# Antibody recognition of the RecR Toprim domain

The target is the Toprim domain of recombination protein RecR from Pelodictyon phaeoclathratiforme.

Target sequence: SVICVVESPVDMLAFEKTGHYKGLYHVLHGVISPLDGIGPDDIKVRELLLRFTMPQSPAVREVVLALNPTIEGETTALYLSKLLKPLGIHVTKIARGIP

Starting antibody Fv, with each chain numbered sequentially: VH: QVQLVQSGAEVKKPGASVKVSCKASGYTDDFSLINWMRQAPGQGLEWMGWISVYDREIKYADKFQGRVTFTLDTSISTAYMELSRLRSDDTAVYYCARADYFERYFEYWGQGTLVTVSS VL: DVVMTQSPLSLPVTLGQPASISCRSSQSLVSIGGVSKLHWYLQKPGQSPQLLIYKASNRASGVPDRFSGSGSGTDFTLKISRVEAEDVGVYYCMQDKYARTTFGQGTKLEIK

Computed backbone of the complex, before any changes:
């Protein structure tokens, strides 16, 4: 199965509205921003990792990064890609301008 | 191994400016925050701010806003800190330090540059 | 700004004995993920500072296991189980939880 990663609950609802995605969601509740003092420890990154590394986790092997096309969203997506790919997880980014 | 090598000691008069360089070697990494600190004789460390190699964003500590400028020359892997309108209480050792863009603690430090401000 | 208060400011220690340094912050340093954004540096005489402990309790690469960090929230401790001559210097705590980084005043460790 697949997990779609979004920045906020509003983004999740917007993505759900397309009607083309039936998988799971993970809401980060933020993005990495050194200027604002927001690092990976300040958003729900660890909680995302737990969905893949806990012994009783479902067999989820794919993540879709549906972050906003901002500098912060892009750096957060890059961070997550570097974090998840060594775990054997297939990471895909989607163009947020195309529902 | 990552190394940060700073420019040599400087002696300046009040009212002048000083520009300290910090050259990185041993890697090319777009995800660096180059931080600047200073330490007056016999005193503790004081954070001055950082510049991001990745996106060129800059954060200045409030105390130095308006007097300090951070710049980069990525072609030679060098960061610069320029402090203007120098006063005698700006006499200090100035340090650069590298932090990862995502983890802001300082992994690598330059050797320090003594700037002496006297008439 | 977050104020970082270290104690003691001067710490004479007998060689081979334990040492303990306290750092207290004016605001909580805990991220929403439960990680304390508190770090320790050692500045040996005549040298640049060097990272010792990050995120309250993690030793940096090459740091001996006689160094340990503990604490959470606003109160943190650096411990040296058995002080050696090479441990002489000034120890600083630092926080990066907030956009503006701040250091403690420093604790000077000396062999008596």
């Amino acid at each position: 199965s697949v997990i779609c990663v979004v920045e906020s609950p509003v983004d999740m609802l917007a993505f759900e509205k397309t009607g083309h995605y039936k998988g799971l969601y993970h809401v980060l509740h933020g993005v990495i921003s050194p200027l604002d003092g927001i690092g990976p420890d300040d958003i729900k990154v660890r909680e995302l990792l737990l969905r893949f590394t806990m012994p009783q986790s479902p067999a989820v092997r794919e993540v879709v990064l549906a972050l906003n096309p901002t500098i912060e969203g892009e750096t957060t997506a890059l961070y997550l890609s570097k974090l998840l790919k060594p775990l054997g997880i297939h990471v895909t980014k989607i163009a947020r301008g195309i529902p | 191994q990552v190394q940060l090598v700073q420019s040599g000691a400087e002696v300046k008069k009040p009212g002048a400016s000083v520009k300290v360089s910090c050259k990185a070697s041993g890697y090319t990494d777009d995800f660096s925050l180059i931080n600047w600190m200073r330490q007056a004789p016999g005193q503790g460390l004081e954070w001055m701010g950082w510049i991001s190699v990745y996106d060129r964003e800059i954060k200045y500590a409030d105390k130095f806003q308006g007097r300090v400028t951070f710049t980069l020359d990525t072609s030679i892997s060098t960061a610069y800190m320029e402090l203007s309108r120098l006063r005698s209480d700006d006499t200090a050792v100035y340090y650069c330090a590298r932090a990862d863009y995502f983890e802001r603690y300082f992994e690598y430090w330059g050797q320090g540059t003594l700037v002496t401000v006297s008439s | 700004d977050v104020v970082m208060t270290q104690s003691p400011l001067s710490l004479p220690v007998t060689l081979g004995q334990p040492a303990s340094i306290s750092c207290r912050s004016s605001q909580s340093l805990v991220s929403i993920g439960g990680v304390s954004k508190l770090h320790w540096y050692l500045q040996k005489p005549g040298q640049s500072p060097q990272l010792l402990i990050y995120k309250a309790s993690n030793r940096a690469s090459g740091v001996p296991d006689r160094f340990s960090g503990s604490g959470s929230g606003t109160d943190f401790t650096l411990k040296i189980s058995r002080v050696e001559a090479e441990d002489v210097g000034v120890y600083y705590c630092m926080q990066d939880k907030y956009a503006r980084t701040t250091f403690g005043q420093g604790t000077k460790l000396e062999i008596k």

All structures and binding effects described here are computed predictions, not measurements.

## The CDR3 loops and neighboring contacts

Light-chain A99H is flagged as probably binding more loosely than the starting design, which serves as the first template. Ala99, in CDR-L3, only grazes target Leu35, Asp36 and Gly37. The mutant cannot be placed reliably on the target, so its contacts are unknown, but an imidazole ring may need more room than this site offers.

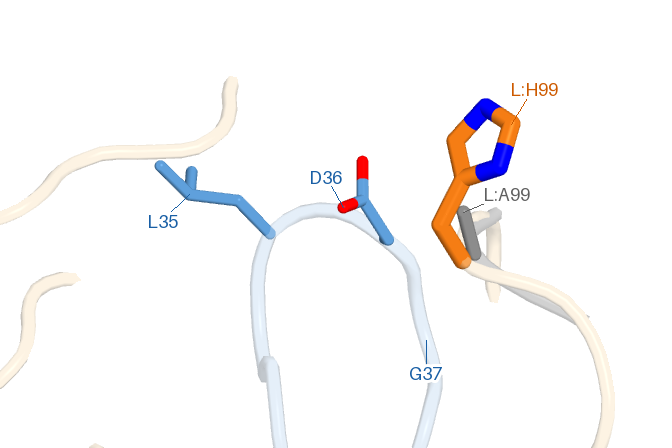
Light-chain A99H beside target Leu35, Asp36 and Gly37, with the old side chain in gray, the new one in orange and target residues in blue. These views use one predicted model apiece and draw its polar contacts as dashes; the discussion ignores those that don't recur across predictions.

With heavy-chain L33V in place, the binder is predicted to underperform the template by a wide margin. Leu33, in CDR-H1, rests against target Pro34, while the mutant has no dependable bound structure. Valine is also nonpolar, but it is shorter and branches closer to the backbone, so it may fail to meet the proline ring.

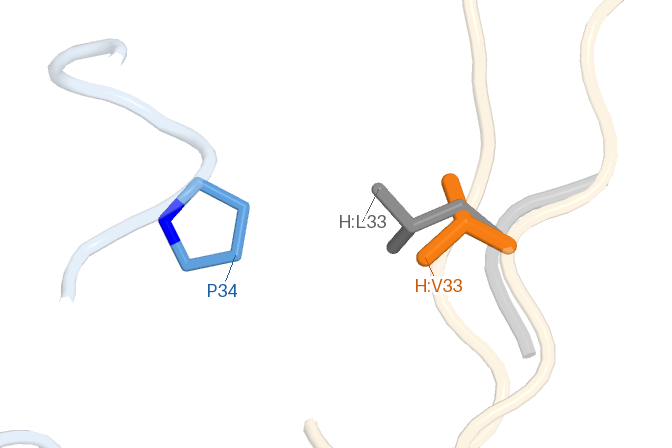
Heavy-chain L33V near target Pro34, with the mutant laid onto the template's pose.

Predicted affinity after light-chain K97H is reduced. Lys97, in CDR-L3, forms a salt bridge with target Asp42. The mutant's binding geometry is uncertain, but histidine, shorter and mostly uncharged at neutral pH, is presumably a poorer partner for the carboxylate.

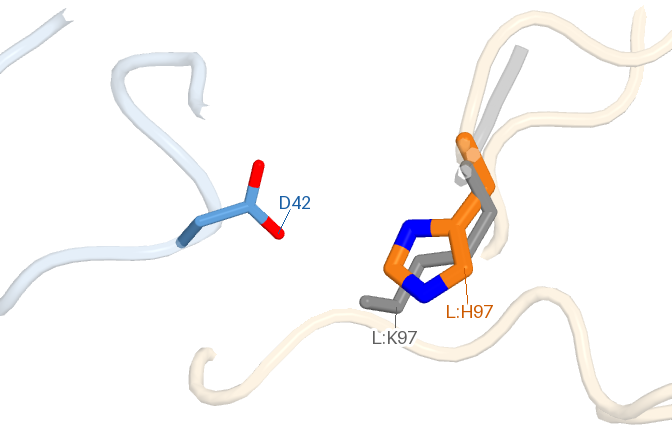
Light-chain K97H beside target Asp42.

Taken alone, heavy-chain F102R may well make binding much weaker than the template's, according to the prediction. Phe102, in CDR-H3, lies against a largely nonpolar patch made of target Ile32, Pro40, Thr75 and Tyr79. No convincing complex emerges with arginine, which probably gives up aromatic packing and brings a charge that is costly to remove from water.

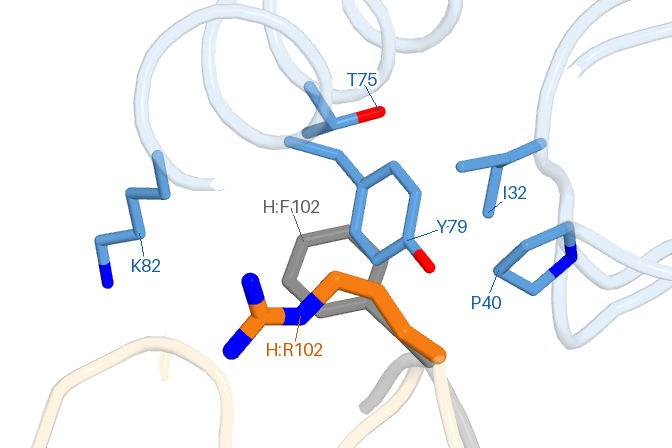
Heavy-chain F102R laid onto the template's pose, among target Ile32, Pro40, Thr75, Tyr79 and Lys82.

Versus the template, the light-chain K55L mutant is predicted to be the weaker binder. Lys55, in CDR-L2, pairs its positive charge with target Asp41. Where the leucine sits is unresolved, but it cannot form that salt bridge, which plausibly explains the decline.

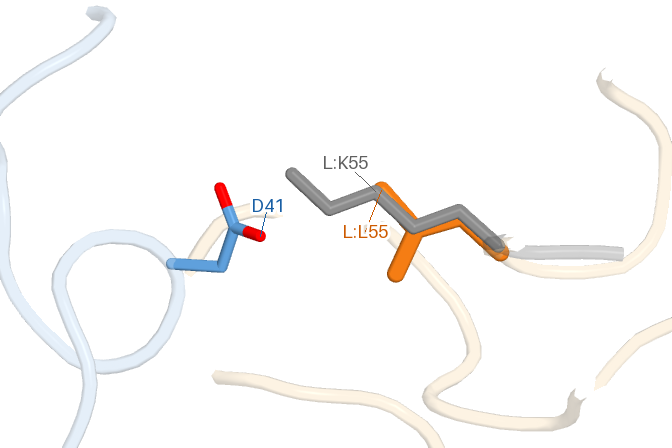
Light-chain K55L beside target Asp41.

In silico, the affinity of the heavy-chain F102I mutant declines relative to the template. No trustworthy arrangement replaces the ring's contacts with target Ile32, Pro40, Thr75 and Tyr79. Since isoleucine is also hydrophobic, the result suggests that the patch responds to size and shape as well.

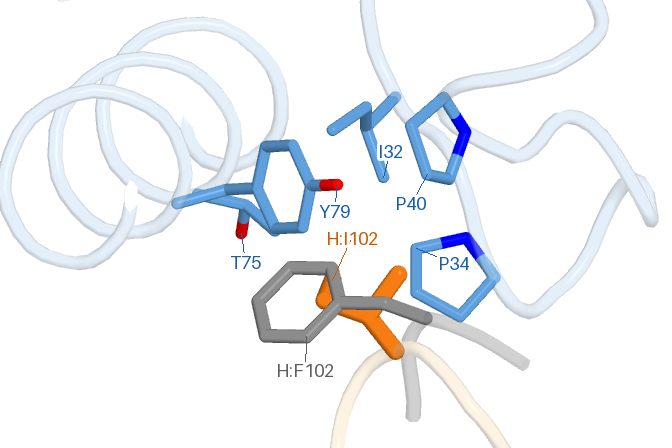
Heavy-chain F102I among target Ile32, Pro34, Pro40, Thr75 and Tyr79.

The prediction flags heavy-chain L33I as probably looser than the template. Whether leucine's contact with target Pro34 survives is unknown, because the mutant's placement is doubtful. Isoleucine matches leucine in volume but shares valine's β-branch, so branching may account for both results at this position. The starting design remains the template.

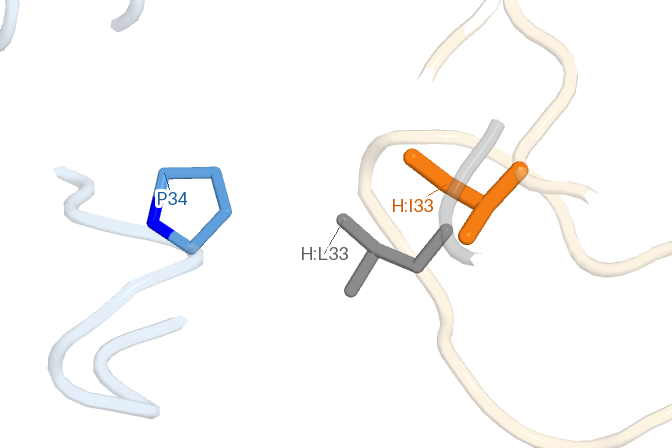
Heavy-chain L33I beside target Pro34.

## The CDR-H2 flank

With heavy-chain E57R in place, the binder is predicted to outperform the template greatly. Glu57 only brushes target Leu35, whereas Arg57 lies against target Ile71 and forms a salt bridge with target Glu72. Across the interface, light-chain Ala99 also settles against target Asp36.

Arginine seems to suit this helical surface in two ways: its long side chain can cover a nonpolar residue, and its guanidinium group complements an acid that glutamate would tend to repel. This mutant becomes the template.

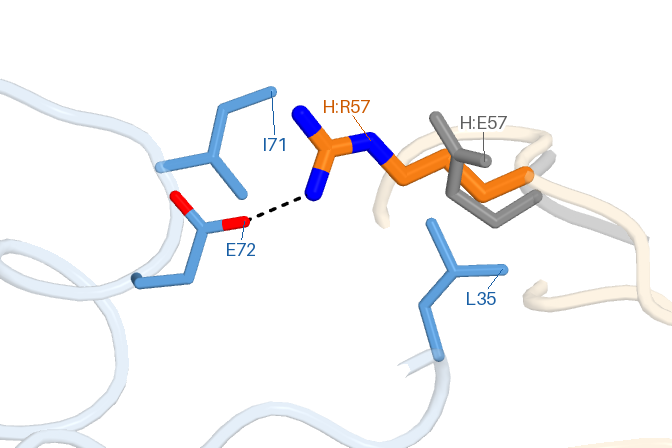
Heavy-chain E57R with target Leu35, Ile71 and Glu72.

## CDR-H3 and CDR-L1

Computed affinity after heavy-chain F102L is sharply reduced from that of the new template. Phenylalanine still covers target Ile32, Pro40, Thr75 and Tyr79, while the leucine mutant finds no well-defined binding mode. As with isoleucine, a branched aliphatic group appears unable to stand in for a broad, flat ring.

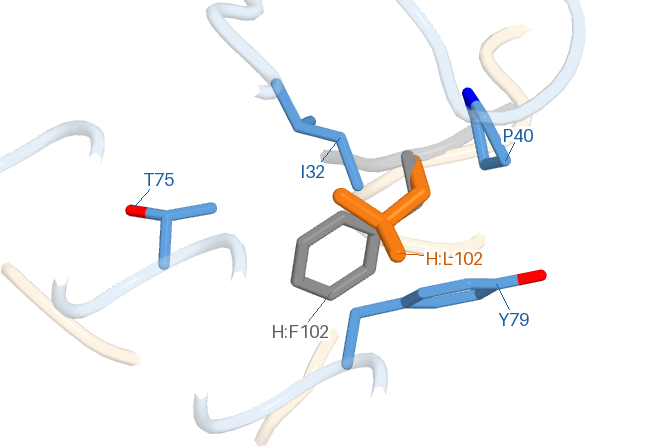
Heavy-chain F102L among target Ile32, Pro40, Thr75 and Tyr79.

Taken alone, light-chain S31G is expected to make binding far weaker than the template's. Ser31, in CDR-L1, hydrogen-bonds to the backbone of target Asp41 and touches both that residue and target Asp42. The mutant's contacts cannot be assigned with confidence. Glycine removes the hydroxyl and may also make the loop more flexible.

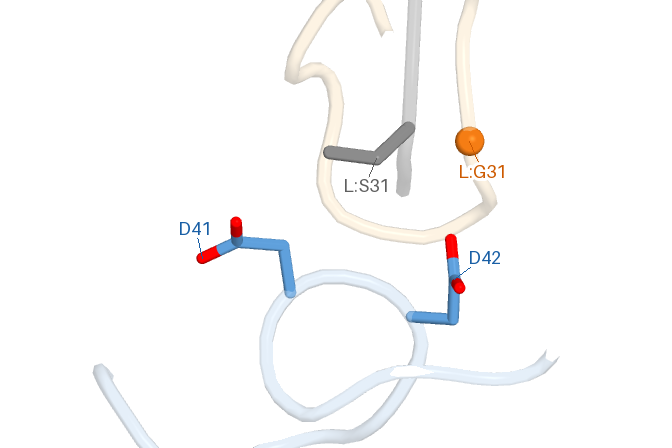
Light-chain S31G beside target Asp41 and Asp42.

Versus the template, the heavy-chain F102Y mutant is modelled as the stronger binder. Tyrosine keeps the ring's contacts with target Ile32, Pro40, Thr75 and Tyr79, and adds a hydrogen bond to the backbone of Thr75. Elsewhere, heavy-chain Tyr54 gains a hydrogen bond to target Glu74, heavy-chain Lys59 comes against target Leu35, and light-chain Lys37 meets target Asp41.

Unlike arginine, isoleucine and leucine, tyrosine preserves the aromatic surface. Its hydroxyl likely adds a polar anchor, though the other new contacts may contribute. F102Y joins E57R in the template.

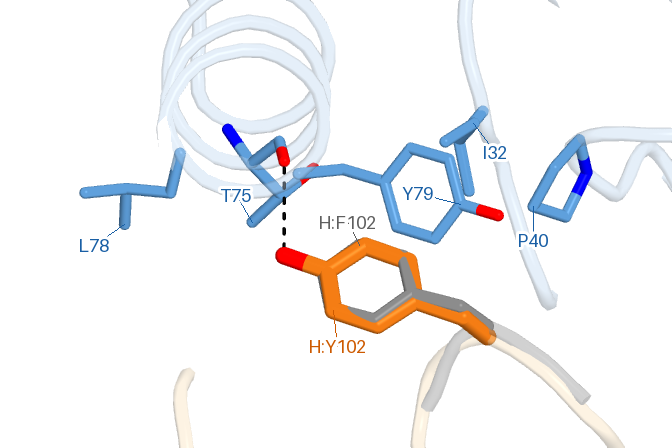
Heavy-chain F102Y among target Ile32, Pro40, Thr75, Leu78 and Tyr79.

In silico, the affinity of the light-chain G33N mutant improves over the template. Gly33, in CDR-L1, makes a backbone-to-backbone hydrogen bond with target Asp41. Asn33 instead hydrogen-bonds to Asp41 through its side chain, lies against Asp41 and target Arg46, and bonds to Arg46 through its own backbone. Light-chain Ser31 trades its bond to the Asp41 backbone for one to target Asp42, and light-chain Ile32 gains contact with target Ile43.

A small amide that both donates and accepts hydrogen bonds seems well matched to this charged surface. G33N is carried forward.

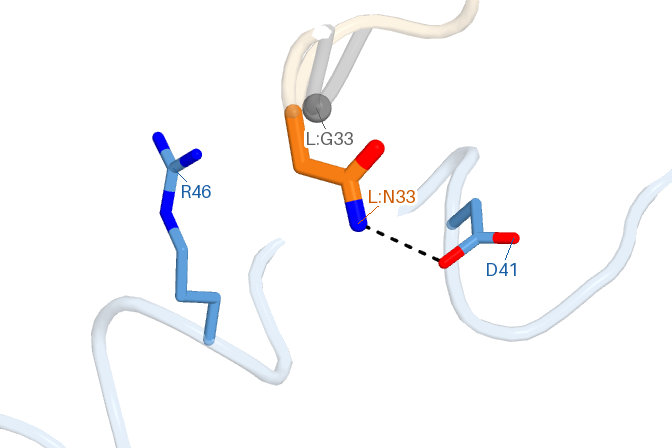
Light-chain G33N with target Asp41 and Arg46.

Heavy-chain Y101F is flagged as probably looser in its predicted binding than the template. Either ring, in CDR-H3, rests on target Pro34 and Thr75, but in the mutant the neighboring heavy-chain Tyr102 loses its hydrogen bond to the Thr75 backbone. The Tyr101 hydroxyl makes no evident bond to the target, so it may help indirectly by positioning the loop. Tyr101 stays.

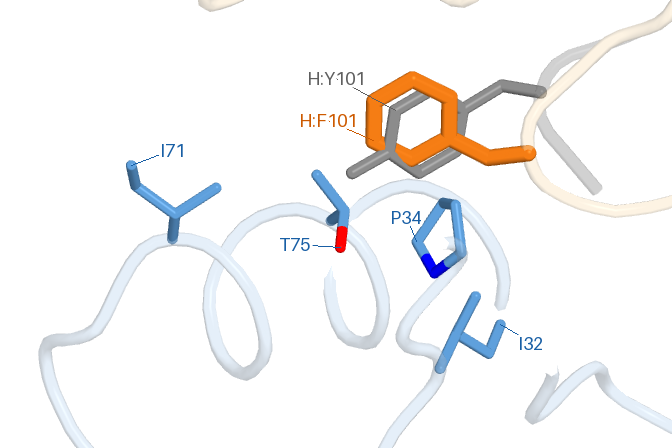
Heavy-chain Y101F with target Ile32, Pro34, Ile71 and Thr75.

## The light chain around target Asp41

With light-chain K55R in place, the binder roughly matches the template in predicted affinity. Lysine's salt bridge to target Asp41 disappears, and arginine makes no persistent contact with the target, so the contacts do not explain the tie. Given the decline with leucine, a positive charge near the aspartate may be useful even without a fixed pairing. The template keeps Lys55.

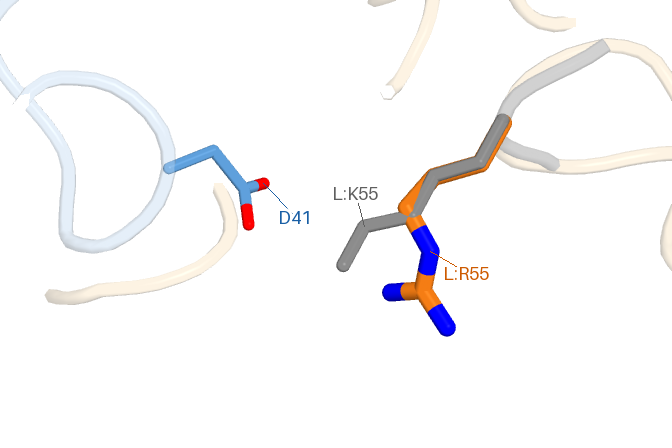
Light-chain K55R beside target Asp41.

Modelled affinity after light-chain K37L is reduced. In the current template Lys37, in CDR-L1, forms a salt bridge with target Asp41, whereas leucine only skims target Asp41 and Asp42.

The loop's bonding also shifts toward the target's backbone. Light-chain Ser31 exchanges its bond to Asp42 for one to the Asp41 backbone. Light-chain Asn33 loses its side-chain bond to Asp41 and its packing against target Arg46, and gains bonds to the backbone of target Pro40 and Asp41. These apparently do not make up for the lost charge pair, and Lys37 is retained.

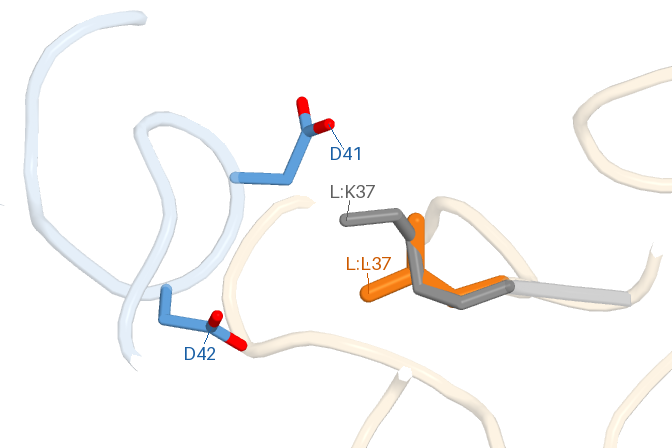
Light-chain K37L beside target Asp41 and Asp42.

Taken alone, the light-chain S31H mutant is predicted to bind far less tightly than the template. Serine now sits against target Asp41 and hydrogen-bonds to target Asp42, while histidine yields no reliable complex. Together with the glycine result, this suggests a close-fitting site that needs a polar side chain but has little room for a ring.

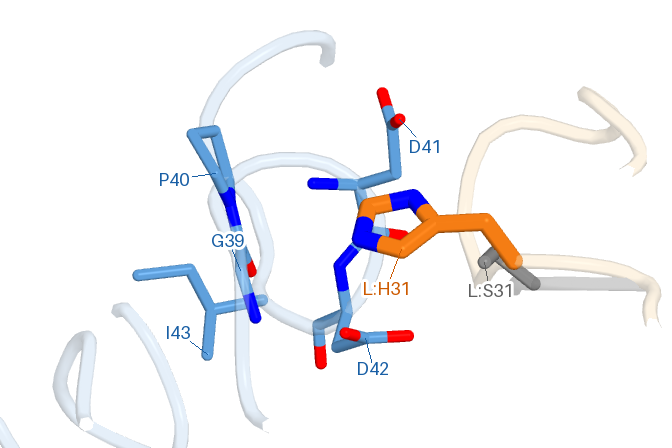
Light-chain S31H laid onto the template's pose, beside the target segment from Gly39 to Ile43.

Versus the template, the light-chain V35R mutant is expected to be about as good a binder. Val35, in CDR-L1, touches target Asp41. Arginine keeps that contact and adds a salt bridge, but light-chain Lys37 loses its own bridge to the same aspartate. The carboxylate seems simply to change partners, and the mutation is not kept.

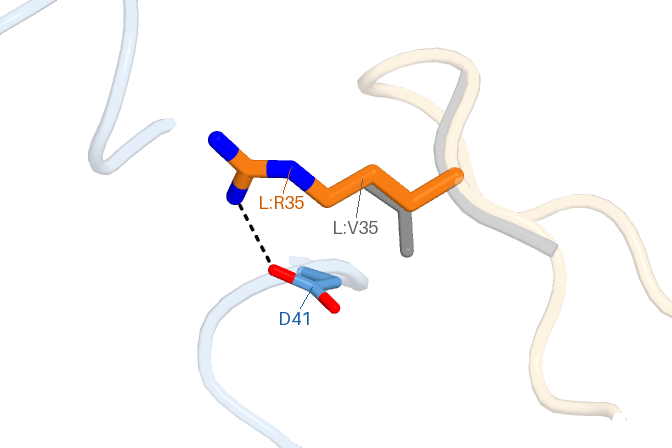
Light-chain V35R beside target Asp41.

## The interface as a whole

The highest-ranked design combines heavy-chain E57R+F102Y with light-chain G33N. It is predicted to bind far better than the starting design, and its interface is modelled with confidence.

Final sequence: VH: QVQLVQSGAEVKKPGASVKVSCKASGYTDDFSLINWMRQAPGQGLEWMGWISVYDRRIKYADKFQGRVTFTLDTSISTAYMELSRLRSDDTAVYYCARADYYERYFEYWGQGTLVTVSS VL: DVVMTQSPLSLPVTLGQPASISCRSSQSLVSINGVSKLHWYLQKPGQSPQLLIYKASNRASGVPDRFSGSGSGTDFTLKISRVEAEDVGVYYCMQDKYARTTFGQGTKLEIK

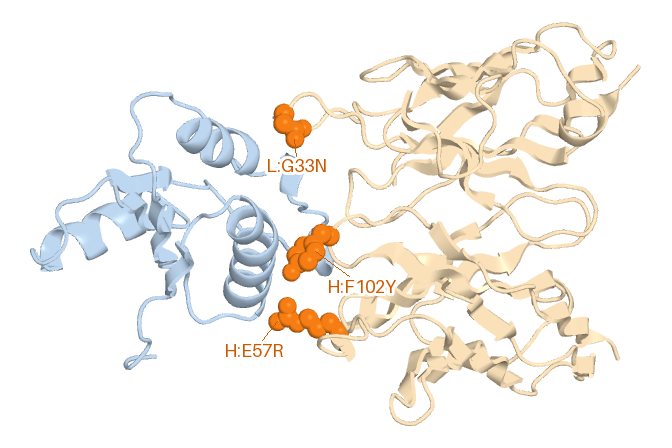
The whole final complex, with the target in pale blue, the binder in pale orange and the side chains that differ from the start as orange spheres.

On the heavy chain, the predictions favor shape-matched packing supported by polar anchors. Position 102 calls for an aromatic ring, preferably tyrosine, against target Ile32, Pro40, Thr75 and Tyr79. Tyrosine at 101 and leucine at 33 cover target Pro34, and arginine at 57 engages target Ile71 and Glu72.

On the light chain, they favor positive charges and compact polar groups around target Asp41 and Asp42. Lysines at 37, 55 and 97 supply the salt bridges, with arginine tolerated at 55, while serine at 31 and asparagine at 33 supply hydrogen bonds.

The heavy-chain changes they disfavor are β-branched residues at 33, removal of the hydroxyl at 101 and nonaromatic residues at 102. On the light chain, they argue against neutralizing those lysines, shrinking or enlarging Ser31, and replacing the small Ala99 with histidine. A further positive charge at light-chain 35 brings no predicted gain, probably because target Asp41 is already well partnered.